# Mutating a minibinder against a Flavobacterium DUF7793 protein

The starting design is an 84-residue minibinder that lays two helices against a mostly helical surface of its target, a DUF7793 domain-containing protein from Flavobacterium. Every structure and binding outcome here comes from computation rather than experiment.

Target sequence: MTELENEFIRFWIVDGILYSKFKREVNFDLDIIKKLIETRHAISNNVNQYWCYDVKEANEFPKECRDYADIHGQDFLFACALVINSHIQKFLFNTFLKLKKSKIPFQAFTDNEKAMEWLMEIKAKNES

Starting design: DEDDDDDDEDDDDSSSSRRRRKEAAAVKAFLKMLKEMYEEAEAEIEAKKAGGDDDTGELEEELEEIRQQMKIVKRMLRRLKKQQ

Predicted starting complex, target first:
Amino acid sequence: MTELENEFIRFWIVDGILYSKFKREVNFDLDIIKKLIETRHAISNNVNQYWCYDVKEANEFPKECRDYADIHGQDFLFACALVINSHIQKFLFNTFLKLKKSKIPFQAFTDNEKAMEWLMEIKAKNES
Amino acid sequence: DEDDDDDDEDDDDSSSSRRRRKEAAAVKAFLKMLKEMYEEAEAEIEAKKAGGDDDTGELEEELEEIRQQMKIVKRMLRRLKKQQ
């Protein structure tokens, strides 16, 4: 399975990288984060992924969603590149990730190509 | 070979104002998240001390780091509000 979507997000795999794109603007709640993780796990099919996670259409990420993602959101991942709109948000996310001490390499970018390069570097290192 | 039609029609001032409001909202939301993290770390320290566990050094370091990041983010939010 190389593509899977639900009501609000599409996932696909190209050249060993997992991509996602929201289909519309999304305000996170507990139902949405659970469905997102469920769908990502389904396309992952027990194989760890290098995830290019575009969150430009996602707005609020309240505490209950952060707590849920902290527990359930890092399974089946080798690394995650978070792609966002602004340098302020990049600073905020990278600060958050530093404080939370993520289990996997997890970093925010404002440039899709830099996110891809970073993921490919990790993938090349892991597979050599 | 047509002219690139990609948005010269947008009114520039309106677009800049929307971006700045969105950035300020994101910074404000992040500050709220830092406050929540701070409170959780405080509660954990209190629970450990109430249970007789005096090994709270790592949590106290985390608390101080969060506090310093809150100062930086508060300053960032003030600057964004001044620009509006």

From the binder's first helix, Phe30, Met33 and Met37 cover a hydrophobic patch around the target's Leu92, Phe96 and Leu99, while Glu36 and Glu40 form salt bridges with the target's Arg66 and Lys63. The second helix runs alongside, touching the target from Leu99 to Ile88. All mutations are in the binder and are made on the best design so far.

## 1. F30Y + E40I

Is F30Y + E40I a stronger or weaker binder than the starting design? Much weaker, by prediction, with no reliable bound structure. Tyrosine adds a hydroxyl where Phe30 meets the target's Leu92, Thr95 and Phe96, and isoleucine cannot replace Glu40's salt bridge. Either could be responsible.

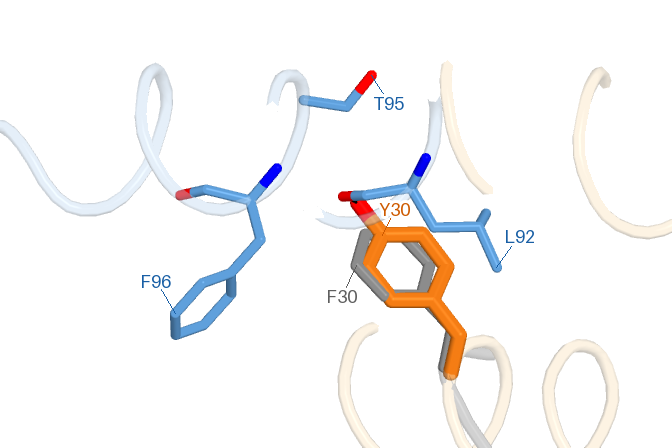
F30Y beside the target's Leu92, Thr95 and Phe96, with the old side chain gray, the new one orange and target residues blue. The close-ups each come from a single predicted structure, whose polar contacts are dashed; the discussion ignores those that don't recur across predictions.

## 2. E36D + V73T

How does E36D + V73T affect recognition of the target? Predicted recognition suffers. Aspartate shortens the acid paired with the target's Arg66, and threonine brings polarity near its Leu92. The model cannot place this mutant with confidence, so the cause stays open.

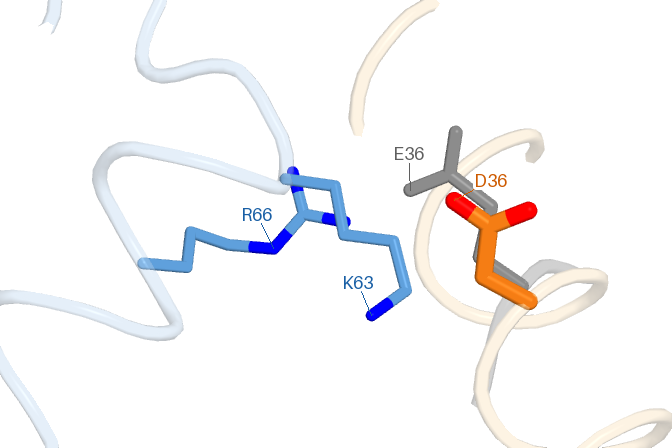
E36D with the target's Lys63 and Arg66.

## 3. V27P + L80M

Does V27P + L80M give the target a stronger partner? No, a far weaker one is predicted, and its placement is uncertain. Val27 only grazes the target, but proline there probably disrupts the first helix. The mutant also alters Leu80, which rests on the target's Ile88.

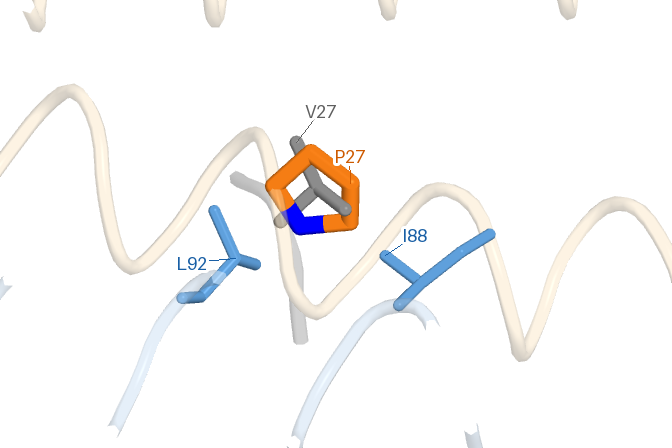
V27P near the target's Ile88 and Leu92.

## 4. E36T + M37F

Does E36T + M37F weaken or strengthen the binder's grip? Neither: the modelled grip is essentially unchanged. Thr36 gives up the salt bridge, while Phe37 keeps methionine's contacts with the target's Phe96 and Leu99 but not Lys100. Either the bridge is dispensable or the ring makes up for it.

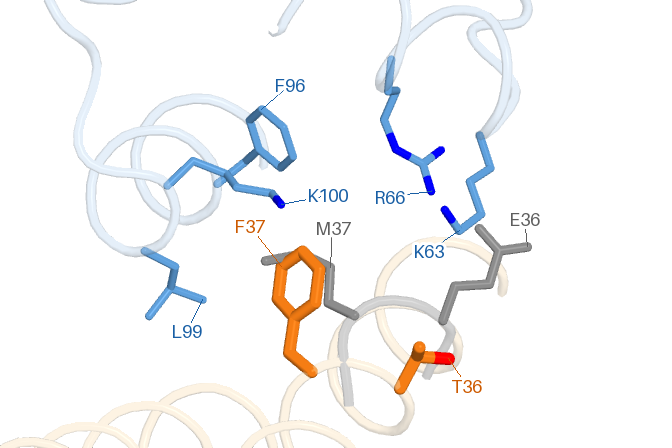
E36T + M37F with the target's Lys63, Arg66, Phe96, Leu99 and Lys100.

## 5. K22E + M33H + M37I

Does K22E + M33H + M37I undermine what the design does well? Yes, badly: the prediction yields no dependable complex. Lys22 has no lasting contact here, but both methionines lie on the target's Phe96. Polar histidine and branched isoleucine may fit there less well than these flexible chains.

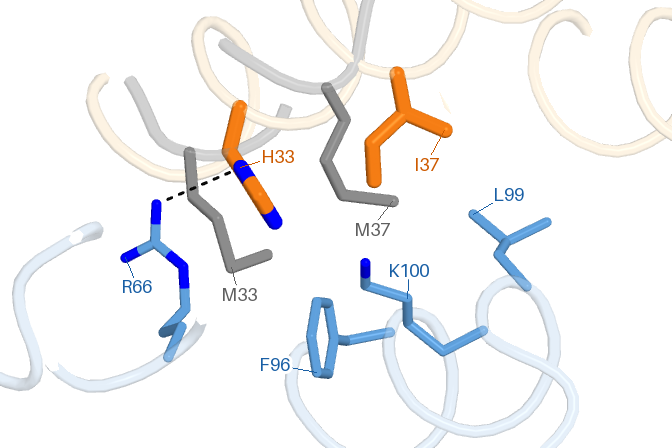
M33H + M37I with the target's Arg66, Phe96, Leu99 and Lys100.

## 6. E2I + L34F

Is E2I + L34F a stronger or weaker binder? Much stronger, by prediction, and it becomes the best design so far. Leu34 only brushes the target's Leu99, whereas Phe34 covers Thr95, Phe96 and Leu99. The binder's Phe30 trades the target's Thr95 and Phe96 for Phe93, and the binder's Ala26 and Val27 settle on the target's Gln89 and Leu92. Position 2 makes no steady contact, so the larger ring filling a gap is the likely explanation.

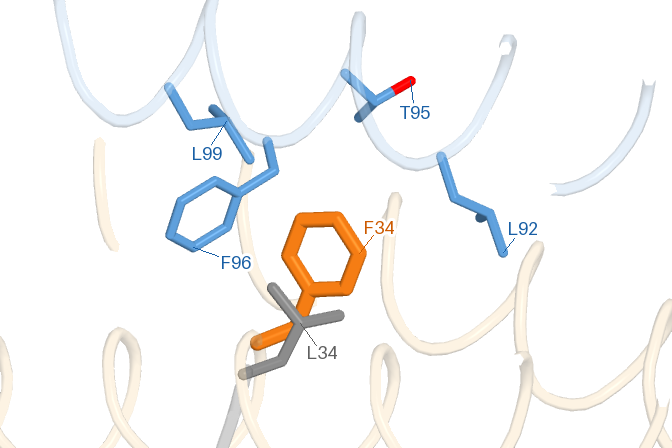
L34F among the target's Leu92, Thr95, Phe96 and Leu99.

## 7. A26L + F34M + E65K

What does A26L + F34M + E65K do to recognition? Computed recognition declines. Leu26 adds contact with the target's Leu92, and Lys65 hydrogen-bonds to the backbone of its Lys98. Met34, however, hardly reaches the target, and Phe30 returns to its earlier contacts. Losing the ring at 34 probably outweighs the gains.

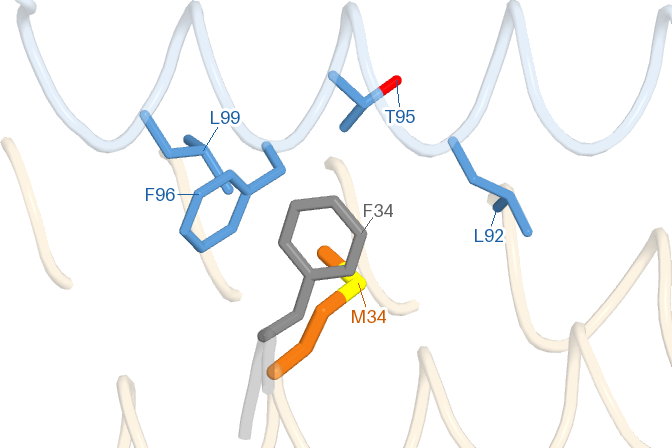
F34M among the target's Leu92, Thr95, Phe96 and Leu99.

## 8. F30V + Q69S

Would F30V + Q69S make a stronger partner? No, a much weaker one in the model. Val30 still touches the target's Leu92 and Phe93, and Ser69 retains only a trace of glutamine's contact with its Thr95. Both side chains shrink and presumably bury less surface.

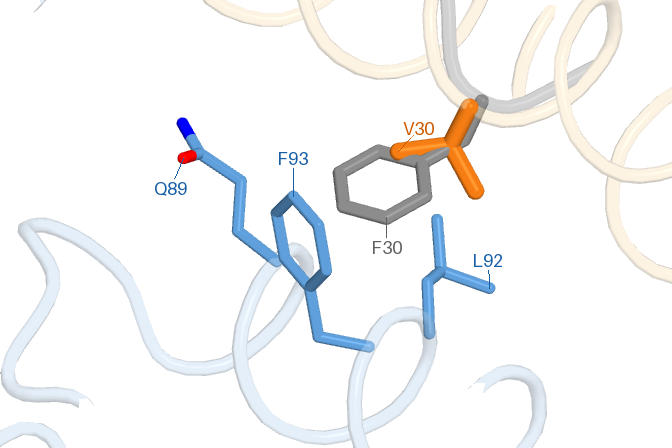
F30V with the target's Gln89, Leu92 and Phe93.

## 9. E36R + M37E + E62D

Does E36R + M37E + E62D loosen or tighten the grip? It is predicted to loosen it greatly, leaving no trustworthy binding position. Arg36 would face the target's like-charged Arg66, and Glu37 would put a charge on its Phe96 and Leu99. Both seem likelier causes than shortening the peripheral Glu62.

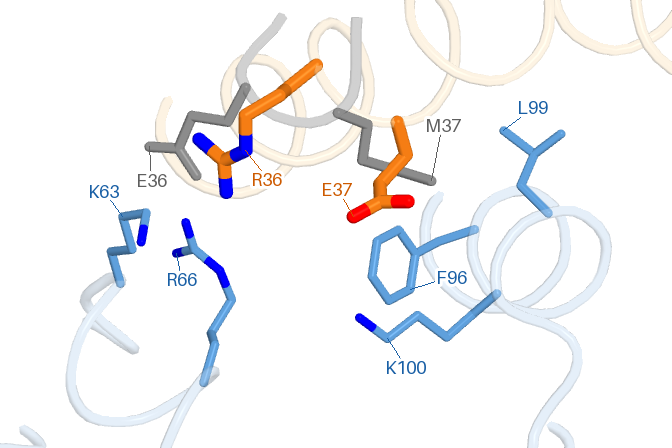
E36R + M37E with the target's Lys63, Arg66, Phe96, Leu99 and Lys100.

## 10. M37Q + M76A

Does M37Q + M76A undermine the best design so far? Yes, the predicted loss is large. Gln37 hydrogen-bonds to the backbone of the target's Leu99 but leaves Phe96, and Ala76 loses methionine's contact with the target's Phe91. The new bond apparently cannot repay the lost hydrophobic packing.

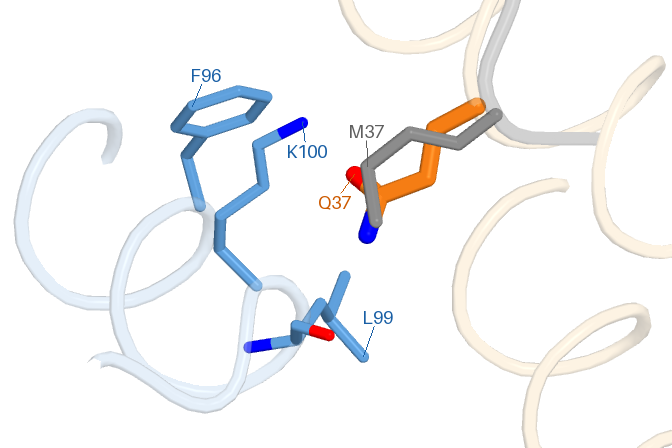
M37Q with the target's Phe96, Leu99 and Lys100.

## 11. F30L + E36D + M76Y

Is F30L + E36D + M76Y stronger or weaker? Its modelled binding is weaker. Leu30 keeps the ring's partners, Asp36 still pairs with the target's Arg66, and Tyr76 exchanges the target's Phe91 for Ile88. The cost may lie elsewhere: the binder's Val27 and Phe34 lose the target's Leu92 and Leu99, and its Glu40 nears the target's like-charged Asp67.

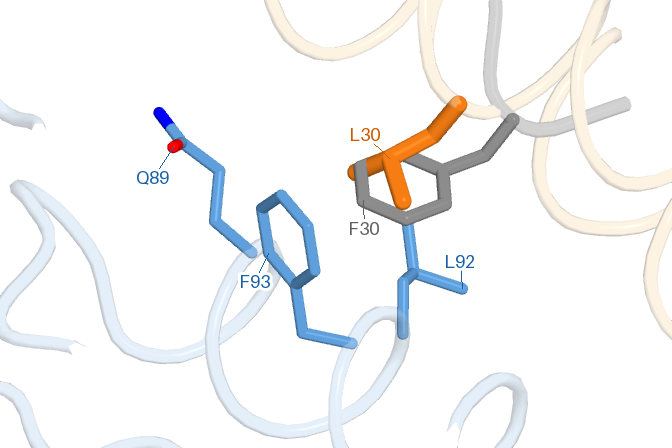
F30L with the target's Gln89, Leu92 and Phe93.

## 12. F30Y + Q69A

How does F30Y + Q69A change recognition? It looks essentially the same in the prediction. Tyr30 holds the target's Leu92 and Phe93 and adds Gln89, while Ala69 just skims its Thr95. This casts suspicion on F30V in mutant 8 and on E40I in mutant 1, although the latter lacked Phe34.

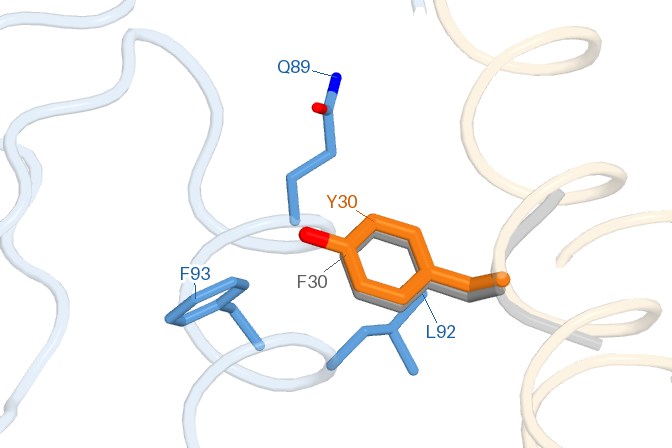
F30Y with the target's Gln89, Leu92 and Phe93.

## 13. E62L + I72V

Does E62L + I72V offer the target a stronger partner? Yes, a stronger one is predicted, and both mutations carry forward. Glu62 only grazes the target's Lys101, whereas Leu62 rests on its Leu99, plausibly extending the hydrophobic interface. Ile72 has by now lost steady contact, and Val72 lightly touches the target's Phe91.

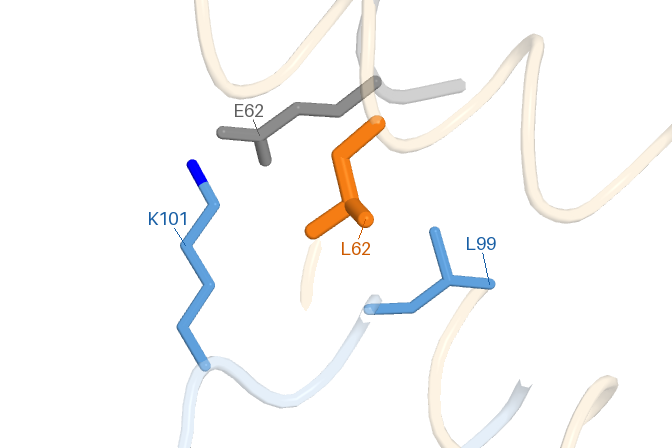
E62L near the target's Leu99 and Lys101.

## 14. D5Q + F30V + V73T

Does D5Q + F30V + V73T weaken or strengthen the grip? The computed grip weakens sharply. Val30 keeps the target's Leu92 but loses Gln89 and Phe93. Thr73 moves against the same leucine, and position 5 stays off the interface. Valine again looks too small for position 30.

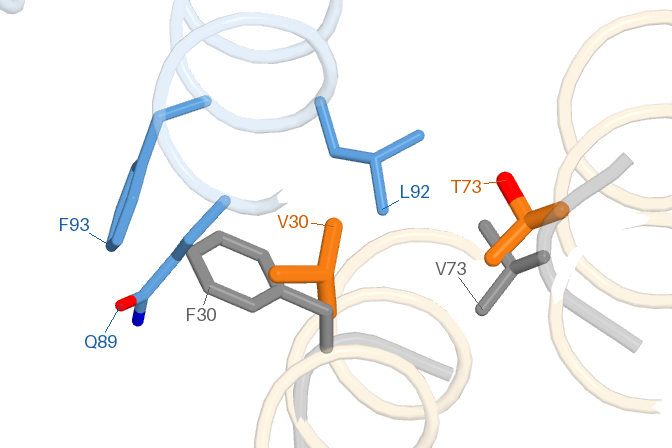
F30V + V73T with the target's Gln89, Leu92 and Phe93.

## 15. K22I + E36Y

Does K22I + E36Y erode the best design so far? Yes, predicted binding falls. Lys22 now pairs with Glu25 in a target loop, and Ile22 cannot. Tyr36 keeps contact with the target's Lys63 but forfeits the bridge to Arg66. The lost charge pairing probably accounts for the drop.

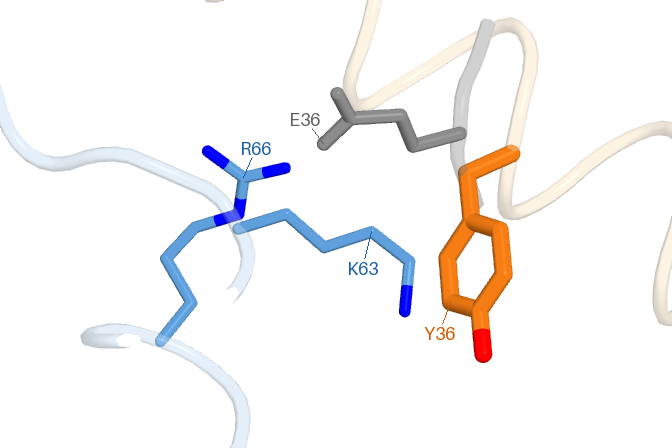
E36Y with the target's Lys63 and Arg66.

## 16. D5Q + V27A

Is D5Q + V27A a stronger or weaker binder? Weaker, according to the model. Ala27 scarcely reaches the target's Leu92, and the binder's nearby Lys22, Glu23 and Ala26 all lose contacts, despite added packing elsewhere. With position 5 off the interface, valine seems to help seat this end of the helix.

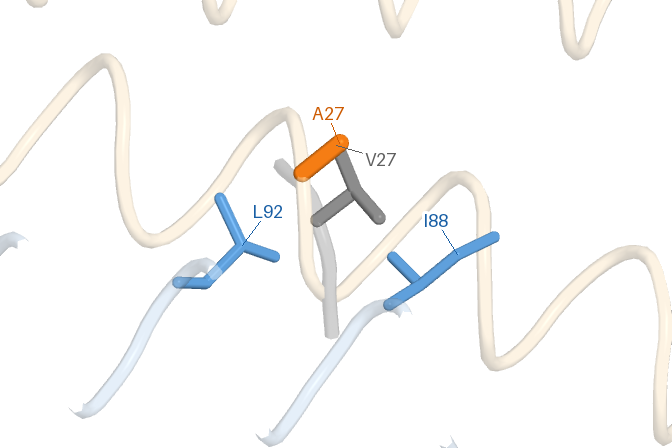
V27A near the target's Ile88 and Leu92.

## 17. E23N + I66V

What is the effect of E23N + I66V on recognition? Predicted recognition suffers greatly. Glu23 hydrogen-bonds to the target's Ser86 and Gln89 and lies against Ile88. Shorter, neutral Asn23 loses those bonds, and Lys22's salt bridge goes too. The binder's position 66 only brushes the target's Leu99 either way, so E23N is the likelier cause.

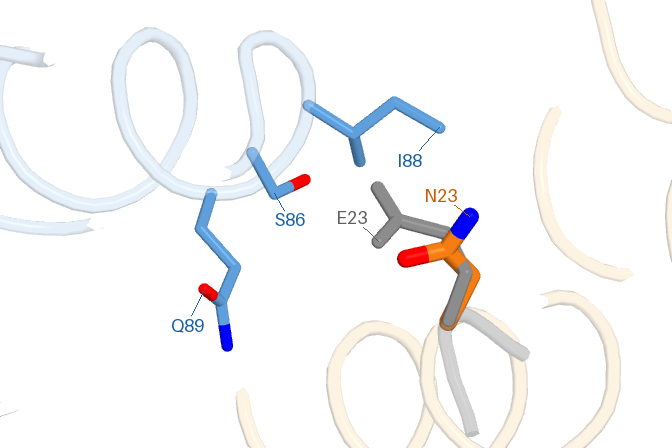
E23N with the target's Ser86, Ile88 and Gln89.

## 18. K22N + L62Y

Does K22N + L62Y make a stronger partner? No, a weaker one is expected. Tyr62 preserves leucine's contact with the target's Leu99, but Asn22 loses the bridge to its Glu25, and the binder's Glu23 releases the target's Gln89. As in mutant 15, the positive charge at 22 appears useful.

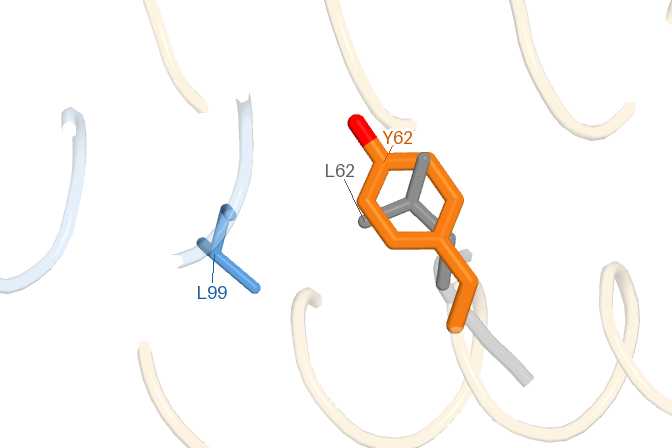
L62Y beside the target's Leu99.

## 19. D1N + D5Q + M76I

Does D1N + D5Q + M76I loosen or tighten the grip? It tightens the predicted grip, and all three mutations are kept. Ile76 sits on the target's Ile88, whereas methionine touches its Phe91 and Leu92. Tyr76 also reaches Ile88 in the weaker mutant 11, so that contact alone does not explain the gain. Isoleucine may fit more snugly, or removing two negative charges from the binder's tail may help, though the tail makes no steady contact.

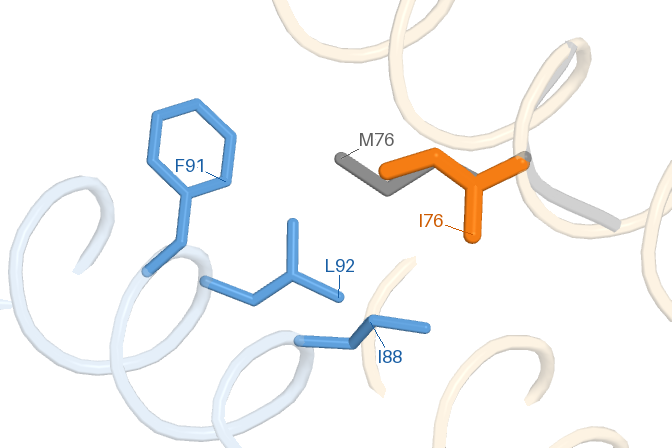
M76I with the target's Ile88, Phe91 and Leu92.

## What this target wants

The best design overall is mutant 19, which carries D1N + E2I + D5Q + L34F + E62L + I72V + M76I. It has a confidently modelled interface and is predicted to bind far better than the start.

Final design: NIDDQDDDEDDDDSSSSRRRRKEAAAVKAFLKMFKEMYEEAEAEIEAKKAGGDDDTGELEELLEEIRQQMKVVKRILRRLKKQQ

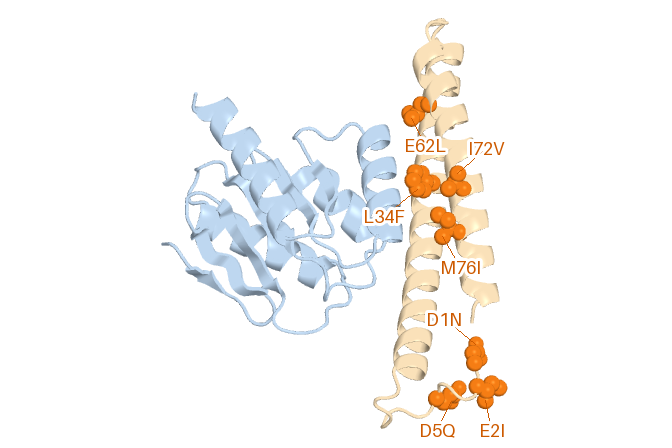
The final complex, with the target pale blue, the binder pale orange and side chains that differ from the start as orange spheres.

The predictions favor broad hydrophobic coverage of the target from Ile88 to Leu99. On the binder, that means aromatic rings at 30 and 34, valine at 27, and methionines at 33 and 37, with phenylalanine apparently tolerated at 37. Leucine at 62 and isoleucine at 76 suit the ends of the patch.

Around that core, they favor binder Lys22 opposite the target's Glu25, binder Glu23 by its Ser86, and acids at 36 and 40 facing its Arg66 and Lys63, though the acid at 36 looks negotiable. They disfavor small side chains at 27 and 30, polar ones at 33 and 37, a positive charge at 36, and proline within the first helix. Because every mutant combines mutations, each of these preferences is an inference.